The binder covered a broad surface of a bacterial SET domain-containing protein-lysine N-methyltransferase, taking in an exposed strand edge, several loops and a cluster of aromatic side chains. Enzymes of this family transfer methyl groups to lysines.

Target sequence: MKNKKKDKVEVKDSEHGKGLFATKALNKDSVIGRVKGKIVNDASHDPRYVIDLGNDQLLVPKAPFRFLNHSCQPNCVLFDWEDEEPDTKTGVKGLYLSALRKIKAGTELTIDYSWPAHFAIPCHCGSKKCRGYIVAEEERHLVDPG

Our starting point was a minibinder of 71 residues: QRRRRPVRPGPGPPSFNGVYQLFRAHGMEDLAERALAIMDASAYPEEFDEEADEEMVAAMREFEEQRRARQ

Backbone model:
């Protein structure tokens, strides 16, 4: 059964379709969970929703983390452990989500999508330091305002 | 203490929500509604949902076709 009280996250409706929310308070730097999914190679030309793992490997995330929304001032970050050995079957390291700060129960979990400028769209994350676009900070100056 | 290496999601939408918002931003409401339906159907799978993945990839292909046709 999904969304049991012991789970740290749940998927709920949001103004951006769906969103991923904390079911309990999460401490700064806590590991929220592992982002699981399907590994595909970089040779795929199909447009799709993926996370770049490097080394020509992409992760197609599954629920619940496939429902993470963007914020320009996110409360979460994706990471891998520097000392983790790649899995012998997949050849990739585990990918994890952690809290950048304390998160109260009921709060939406967000990451920085870090999109390239040619892919940017207007951002409505509501943060005080919103970049105006879903775009990597270092490519912000490359966005064509139209 | 174990060291963490931040991972940047790029190069495209890292989630179904990103795909949905992309469709909305380009004014492709029929595709956006389709993406939302896929999201509703797949919100709680215990395993990787191949059908939801295939359907969303198909929607992304249609998005690219429509985007190019508008140029």
């Amino acid at each position: 059964m999904k969304n049991k009280k012991k789970d740290k996250v749940e998927v709920k409706d949001s103004e951006h379709g769906k969103g991923l929310f904390a079911t309990k308070a999460l401490n700064k730097d806590s590991v929220i969970g592992r982002v699981k999914g399907k590994i595909v190679n970089d040779a795929s030309h199909d447009p799709r929703y993926v996370i770049d793992l490097g080394n020509d490997q992409l992760l197609v995330p599954k629920a619940p983390f496939r429902f993470l929304n963007h914020s320009c001032q996110p409360n979460c970050v994706l990471f891998d452990w520097e000392d983790e050995e790649p899995d012998t079957k997949t050849g990739v390291k585990g990918l994890y989500l952690s809290a950048l700060r304390k998160i109260k129960a009921g709060t939406e979990l967000t990451i920085d999508y870090s999109w390239p400028a040619h892919f940017a769209i207007p951002c409505h994350c509501g943060s005080k330091k919103c970049r105006g676009y879903i775009v990597a900070e270092e490519e912000r100056h490359l966005v064509d305002p139209g | 203490q174990r060291r963490r290496r931040p991972v940047r999601p790029g190069p495209g939408p890292p989630s179904f929500n990103g795909v949905y918002q992309l469709f909305r931003a380009h004014g492709m409401e029929d595709l956006a509604e389709r993406a939302l339906a896929i999201m509703d159907a797949s919100a709680y799978p215990e395993e990787f949902d191949e059908e939801a993945d295939e359907e969303m990839v198909a929607a992304m292909r249609e998005f690219e076709e429509q985007r190019r046709a508008r140029q």

Its extended N-terminal segment paired with the target's strand around Asp80, a loop ran past the target's Tyr113 and Trp115, and three helices covered the neighboring surface. All structures and changes in binding here came from computation, not measurement. Each variant was made by mutating the working design, the best binder up to that point.

## Variant 1: Positions 11, 14 and 36

What Pro11Ala/Pro14Gly/Leu36Ile produced was essentially unaltered predicted binding. In the binder's loop, Ala11 gained packing against the target's Pro47 and a backbone hydrogen bond to its Trp115, while Gly14 gave up the proline's contacts with target Tyr113 and Trp115. In the second helix, Ile36 only grazed target Gly17. Gains and losses may have canceled, and the mutations were set aside.

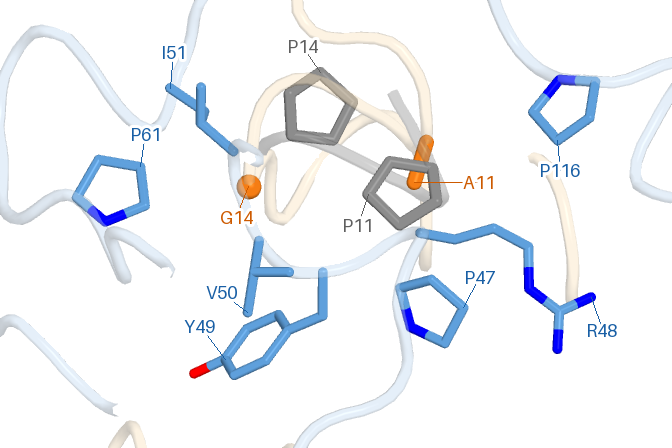
Pro11Ala and Pro14Gly near target Pro47, Val50 and Ile51, with old side chains in gray, new ones in orange and target residues in blue. These views use one predicted model apiece and draw its polar contacts as dashes; the description keeps to bonds found in a majority of the models.

## Variant 2: Position 15

Our calculations indicated that Ser15Phe favored complex formation. The serine, just before the first helix, had hydrogen-bonded to the target's Tyr113 and Leu68 backbone. Phenylalanine traded those bonds for packing against target Ile51, Pro61, Phe65, Arg66, Leu68, Ile111 and Tyr113. This suggested a largely hydrophobic pocket that serine had been too small to fill. The variant became the working design.

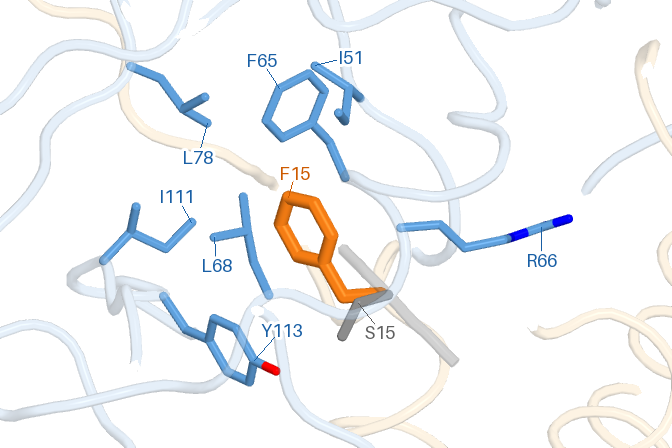
Ser15Phe with target Ile51, Phe65, Leu68, Ile111 and Tyr113.

## Variant 3: Position 18

Gly18Ser was worth a look, because it greatly impaired predicted binding. In the first helix, glycine had made a backbone hydrogen bond to the target's Tyr113. Serine lost that bond and pressed against target Tyr113 and Trp115. The helix probably lay too close to these rings to accept even a small side chain, so glycine stayed.

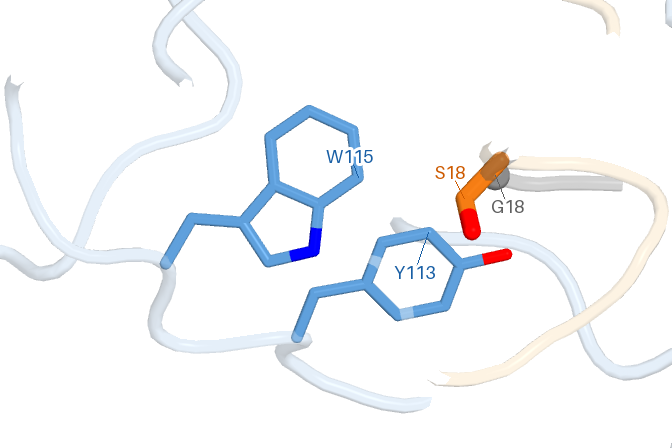
Gly18Ser beside target Tyr113 and Trp115.

## Variant 4: Positions 13, 17 and 64

Between Pro13Leu/Asn17Pro/Glu64Tyr and the working design, the predicted advantage went to the variant. Leu13 kept the loop's packing against target Trp115 and Phe119 and added a backbone hydrogen bond with target Arg48. Pro17 gave up asparagine's hydrogen bonds but still rested on target Phe67 and Asn69, and proline often suits a helix's first turn. In the third helix, Tyr64 exchanged a salt bridge with target Arg48 for a hydrogen bond and packing there, and also reached target Phe119. No single mutation could be credited, and all three were carried forward.

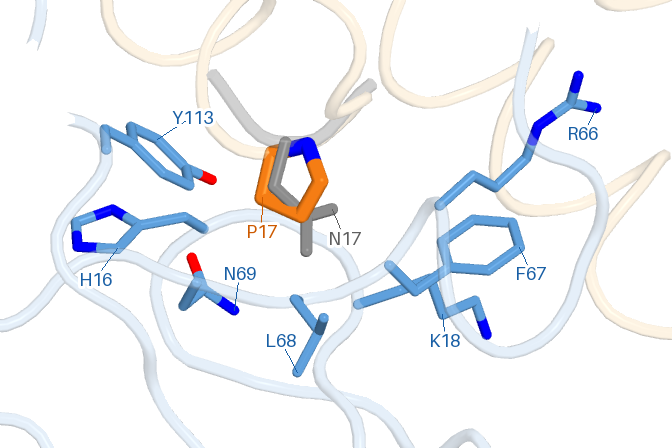
Asn17Pro with target Lys18, Phe67 and Asn69.

## Variant 5: Positions 16, 20 and 40

Phe16Tyr/Tyr20Ser/Asp40Glu produced much weaker binding in the model. In the first helix, Tyr16 added a hydrogen bond to the target's Arg66 but lost packing on its Phe67, and Ser20 no longer reached target His16. In the second, Glu40 lost aspartate's salt bridge with target Lys18. Any of these losses could have contributed, and the working design stood.

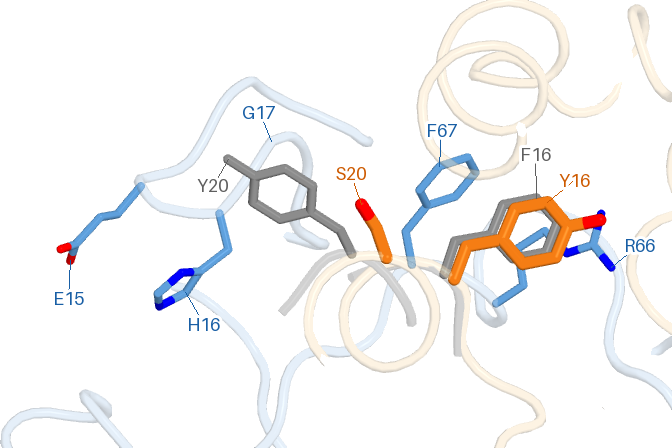
Phe16Tyr and Tyr20Ser with target His16, Arg66 and Phe67.

## Variant 6: Position 19

The calculations indicated that Val19Asn strongly disfavored complex formation. Neither residue made steady contact with the target, so direct contacts did not explain this. Asparagine, polar and a poor helix former, may have unsettled the first helix or its packing within the binder. We kept valine.

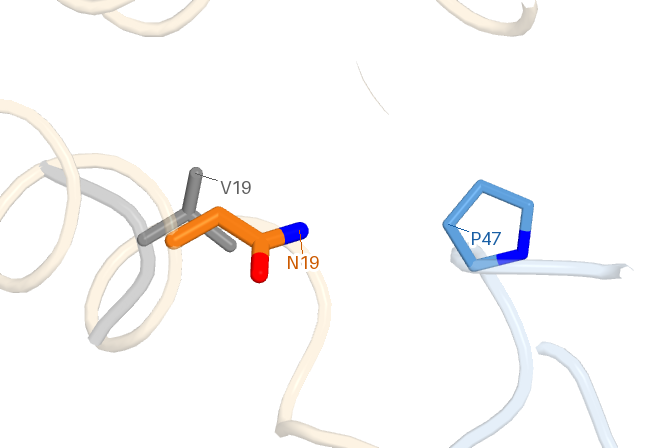
Val19Asn with target Pro47.

## Variant 7: Position 20

Tyr20Asn deserved attention, since it was predicted to impair binding. The tyrosine had packed against the target's His16, whereas asparagine hydrogen-bonded to that residue's backbone. The new bond apparently could not replace the ring's broad contact, a reading consistent with the earlier variant carrying Ser20. Tyrosine stayed.

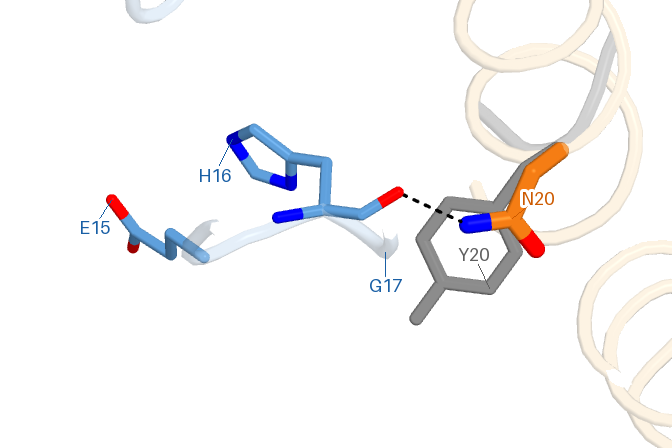
Tyr20Asn beside target Glu15, His16 and Gly17.

## Variant 8: Position 61

Arg61His against the working design was a predicted tie. This third-helix arginine had only brushed the target's Ser44 and Tyr49, and histidine merely brushed its Asp46. With so little contact at stake, the tie was understandable, and arginine remained.

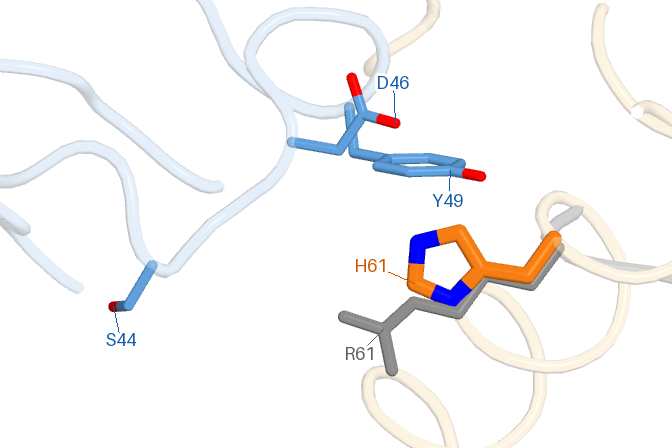
Arg61His near target Ser44, Asp46 and Tyr49.

## Variant 9: Position 8

What Arg8Ser gave us was about the same computed binding. In the N-terminal loop, arginine had packed on the target's Ser114 and formed a salt bridge with its Glu138, and serine kept neither interaction firmly. Exposed salt bridges compete with water, which might explain the small cost. The mutation was not adopted.

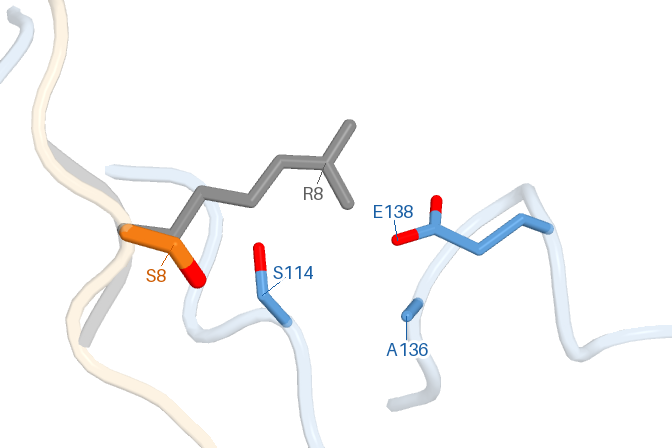
Arg8Ser with target Ser114, Ala136 and Glu138.

## Variant 10: Position 61

Our calculations found Arg61Gln roughly neutral toward complex formation. Glutamine just grazed the target's Arg48, replacing one marginal contact with another. As with histidine, the position seemed peripheral, and the working design was unchanged.

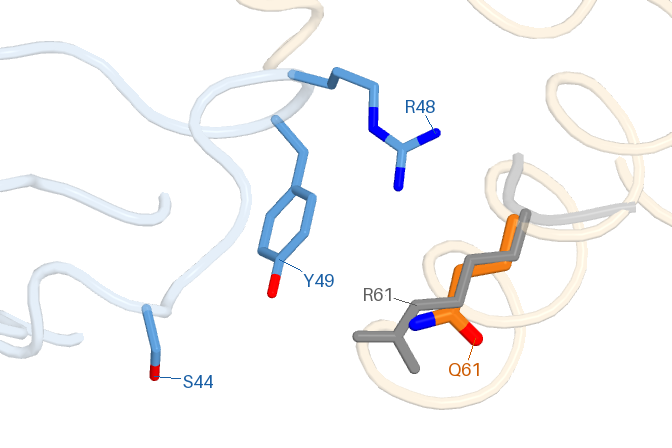
Arg61Gln near target Ser44, Arg48 and Tyr49.

## Variant 11: Position 52

Ala52Met merited a look, because it weakened modelled binding. Neither side chain touched the target steadily, but the nearby binder residue Glu50 lost its salt bridge with target Lys38. The bulkier methionine may have shifted the start of the third helix, though that explanation was indirect. Alanine was retained.

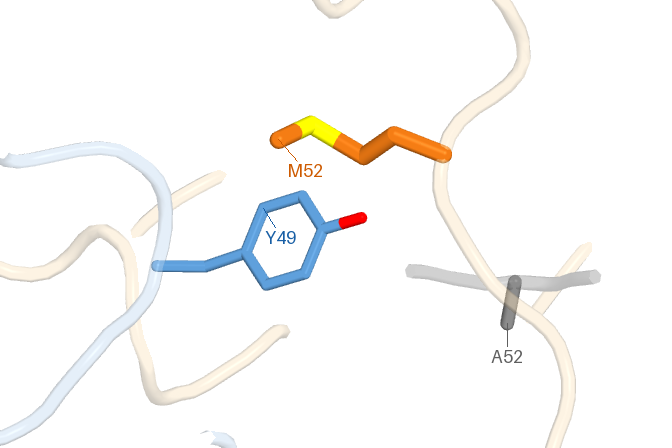
Ala52Met near target Tyr49, with the old binder laid onto the new pose.

## Variant 12: Position 14

Pro14Ile and the working design came out level in predicted binding. Proline had packed on the target's Val50, Ile51 and Pro61. Isoleucine instead met target Leu58 and made a backbone hydrogen bond with target Leu59, while the binder's Leu13 left target Trp115 and Phe119. The loop seemingly found a comparable arrangement, and proline stayed.

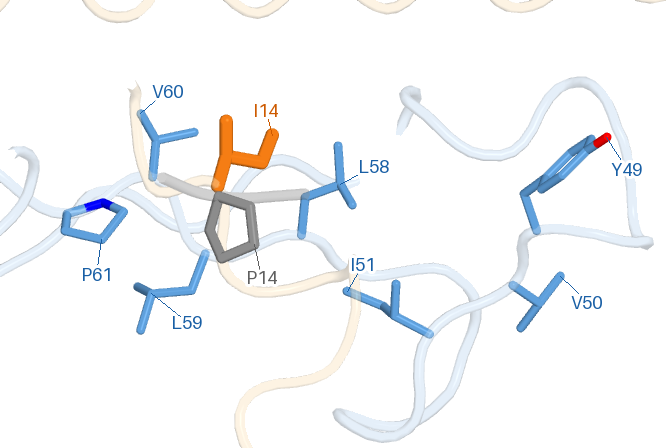
Pro14Ile with target Val50, Ile51, Leu58, Leu59 and Pro61.

## Variant 13: Position 43

The result of Ala43Val was essentially unaltered binding in the model. In the loop after the second helix, valine packed against the target's Val11 and Lys18, which alanine had only skimmed. The extra contact brought no evident benefit and was not carried forward.

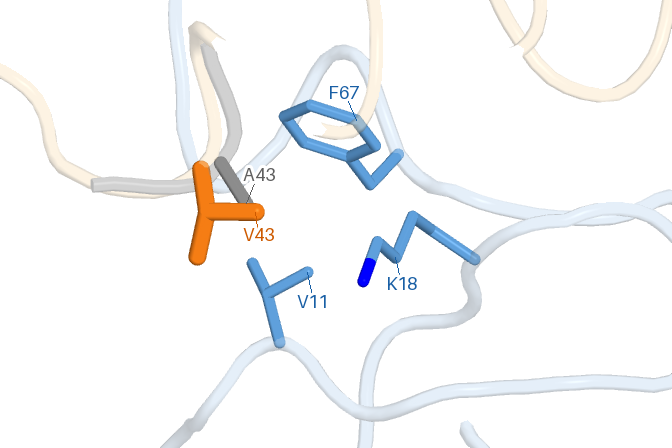
Ala43Val with target Val11, Lys18 and Phe67.

## Variant 14: Position 45

The calculations indicated that Pro45Ala favored association with the target. The loop proline had no steady target contact, and alanine scarcely reached target Ala63. Elsewhere, the binder's Ala43 settled against target Phe67, and its Gln21 switched hydrogen-bond partners from target His16 to Asn69. Removing proline's backbone constraint may have let the loop sit better. This became the working design.

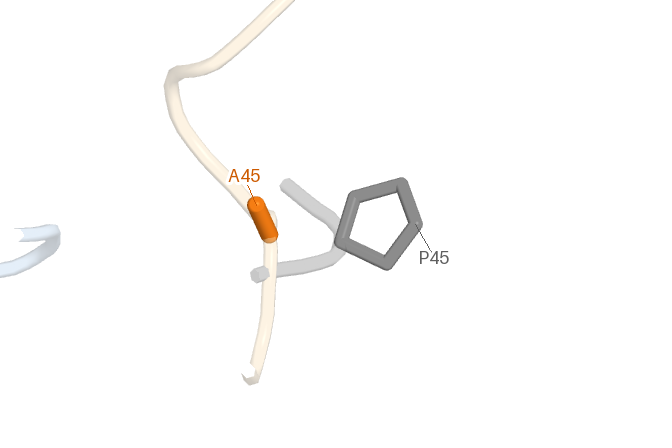
Pro45Ala, with no target residue close enough to be drawn.

## Variant 15: Positions 5, 16 and 63

Arg5Thr/Phe16Asp/Phe63Trp was of interest because it hardly moved predicted binding. In the strand, Thr5 lost the salt bridge to target Asp80 but kept the backbone pairing. Asp16 formed salt bridges with target Arg48 and Arg66 while still packing on target Phe67, and Trp63, in the third helix, gained packing on target Phe119. Individual effects could have offset one another, and none of the mutations was kept.

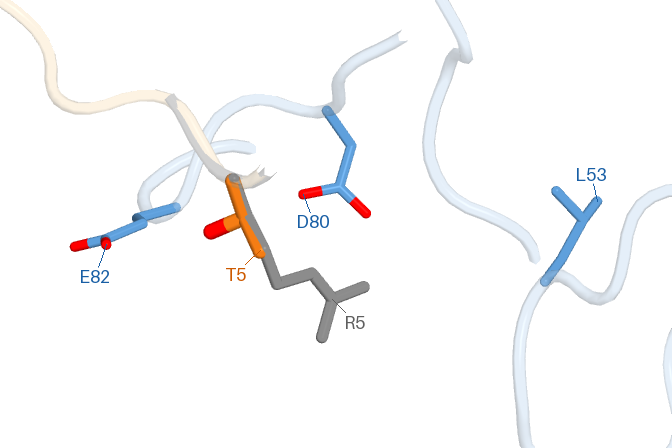
Arg5Thr with target Leu53, Asp80 and Glu82.

## Variant 16: Position 8

Arg8Gln versus the working design ended in a computed tie. Glutamine still packed on the target's Ser114 but lost the hydrogen bond to it and the salt bridge with target Glu138. As with serine, the charge appeared dispensable, though arginine remained.

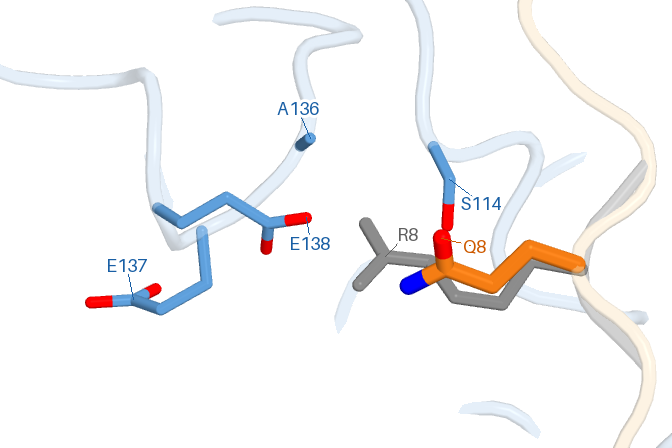
Arg8Gln with target Ser114, Glu137 and Glu138.

## Variant 17: Position 13

What Leu13Pro produced was little change in predicted binding. The restored proline packed against the target's Trp115 and Phe119, as leucine had, and also against its Arg48. The earlier triple mutant's gain therefore probably owed more to Pro17, Tyr64 or both. Leucine stayed.

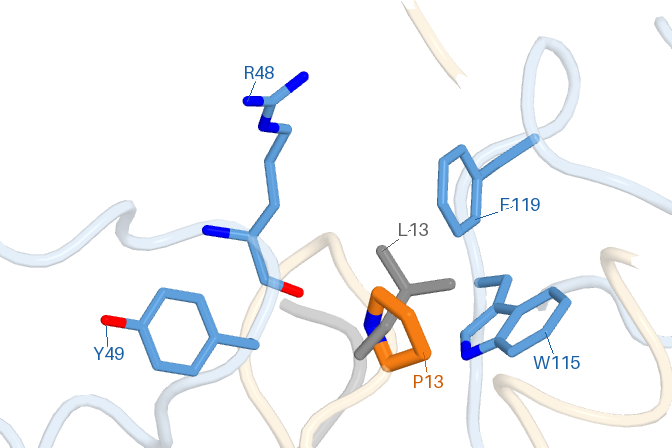
Leu13Pro with target Arg48, Trp115 and Phe119.

## Variant 18: Position 67

Our calculations showed Arg67Leu to be about neutral toward complex formation. Near the end of the third helix, arginine had hydrogen-bonded to the target's His118 backbone and packed on its Phe119, while leucine made no steady contact. These interactions at the rim apparently mattered little, and the working design stood.

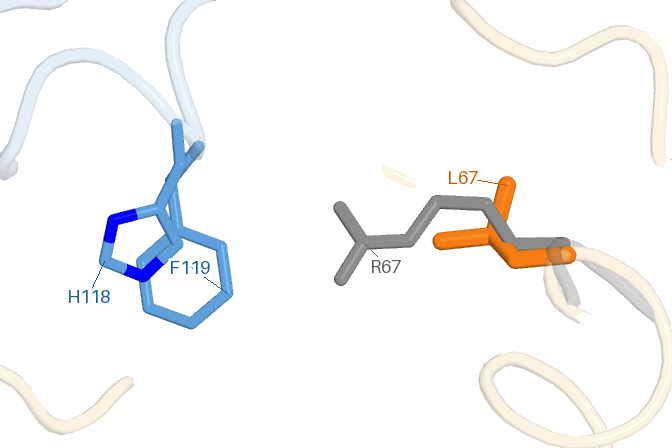
Arg67Leu near target His118 and Phe119.

## Variant 19: Position 5

Arg5Ala was instructive because it left modelled binding about where it was. Alanine lost the packing and salt bridge with the target's Asp80, but also removed a positive charge near its Lys93. The backbone hydrogen bond to Asp80 survived, as it had with threonine, suggesting that this position worked mainly through its backbone. Arginine was kept.

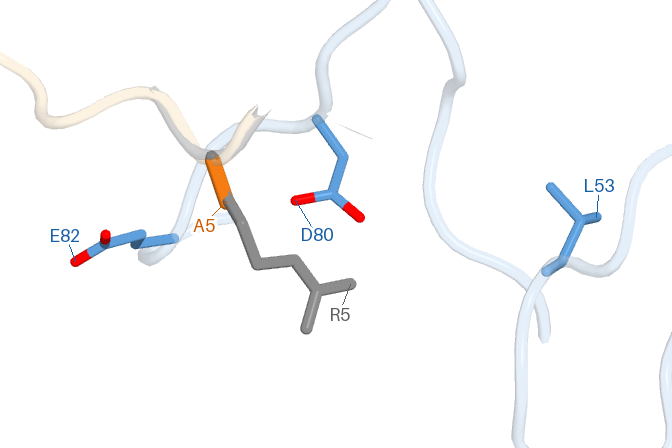
Arg5Ala with target Leu53, Asp80 and Glu82.

## The resulting design

The best design overall was variant 14, which differed from the start by Pro13Leu/Ser15Phe/Asn17Pro/Pro45Ala/Glu64Tyr. It was predicted to bind far better than the starting design, with a confidently modelled interface.

Final sequence: QRRRRPVRPGPGLPFFPGVYQLFRAHGMEDLAERALAIMDASAYAEEFDEEADEEMVAAMREFYEQRRARQ

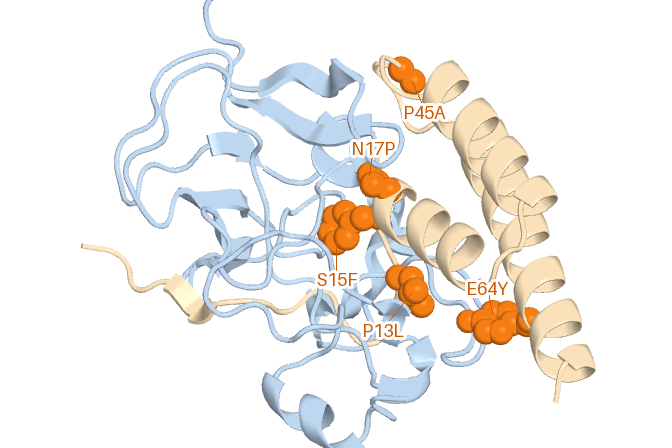
The whole final complex, with the target in pale blue, the binder in pale orange and side chains that differ from the start as orange spheres.

## What the target wanted

The predictions favored a close fit around the binder's first helix. That meant a large hydrophobic ring at position 15, in the pocket lined by target Phe65, Leu68, Ile111 and Tyr113, glycine at 18 against target Tyr113, and an aromatic at 20 against target His16. Pro17 and Tyr64 were favored as part of a combination, while either leucine or proline at 13 could cover target Trp115 and Phe119.

Away from direct contacts, the predictions preferred valine at 19 and alanine at 45 and 52. The N-terminal backbone pairing and the packing of the binder's Arg4, Val7 and Phe48 appeared in both the starting and final models, although those three residues were never varied. The arginines at 5, 8, 61 and 67 could each be replaced with little computed effect.

The changes to avoid, by these calculations, were adding a side chain at 18, placing asparagine at 19 or methionine at 52, and shrinking the ring at 20 to a small polar group.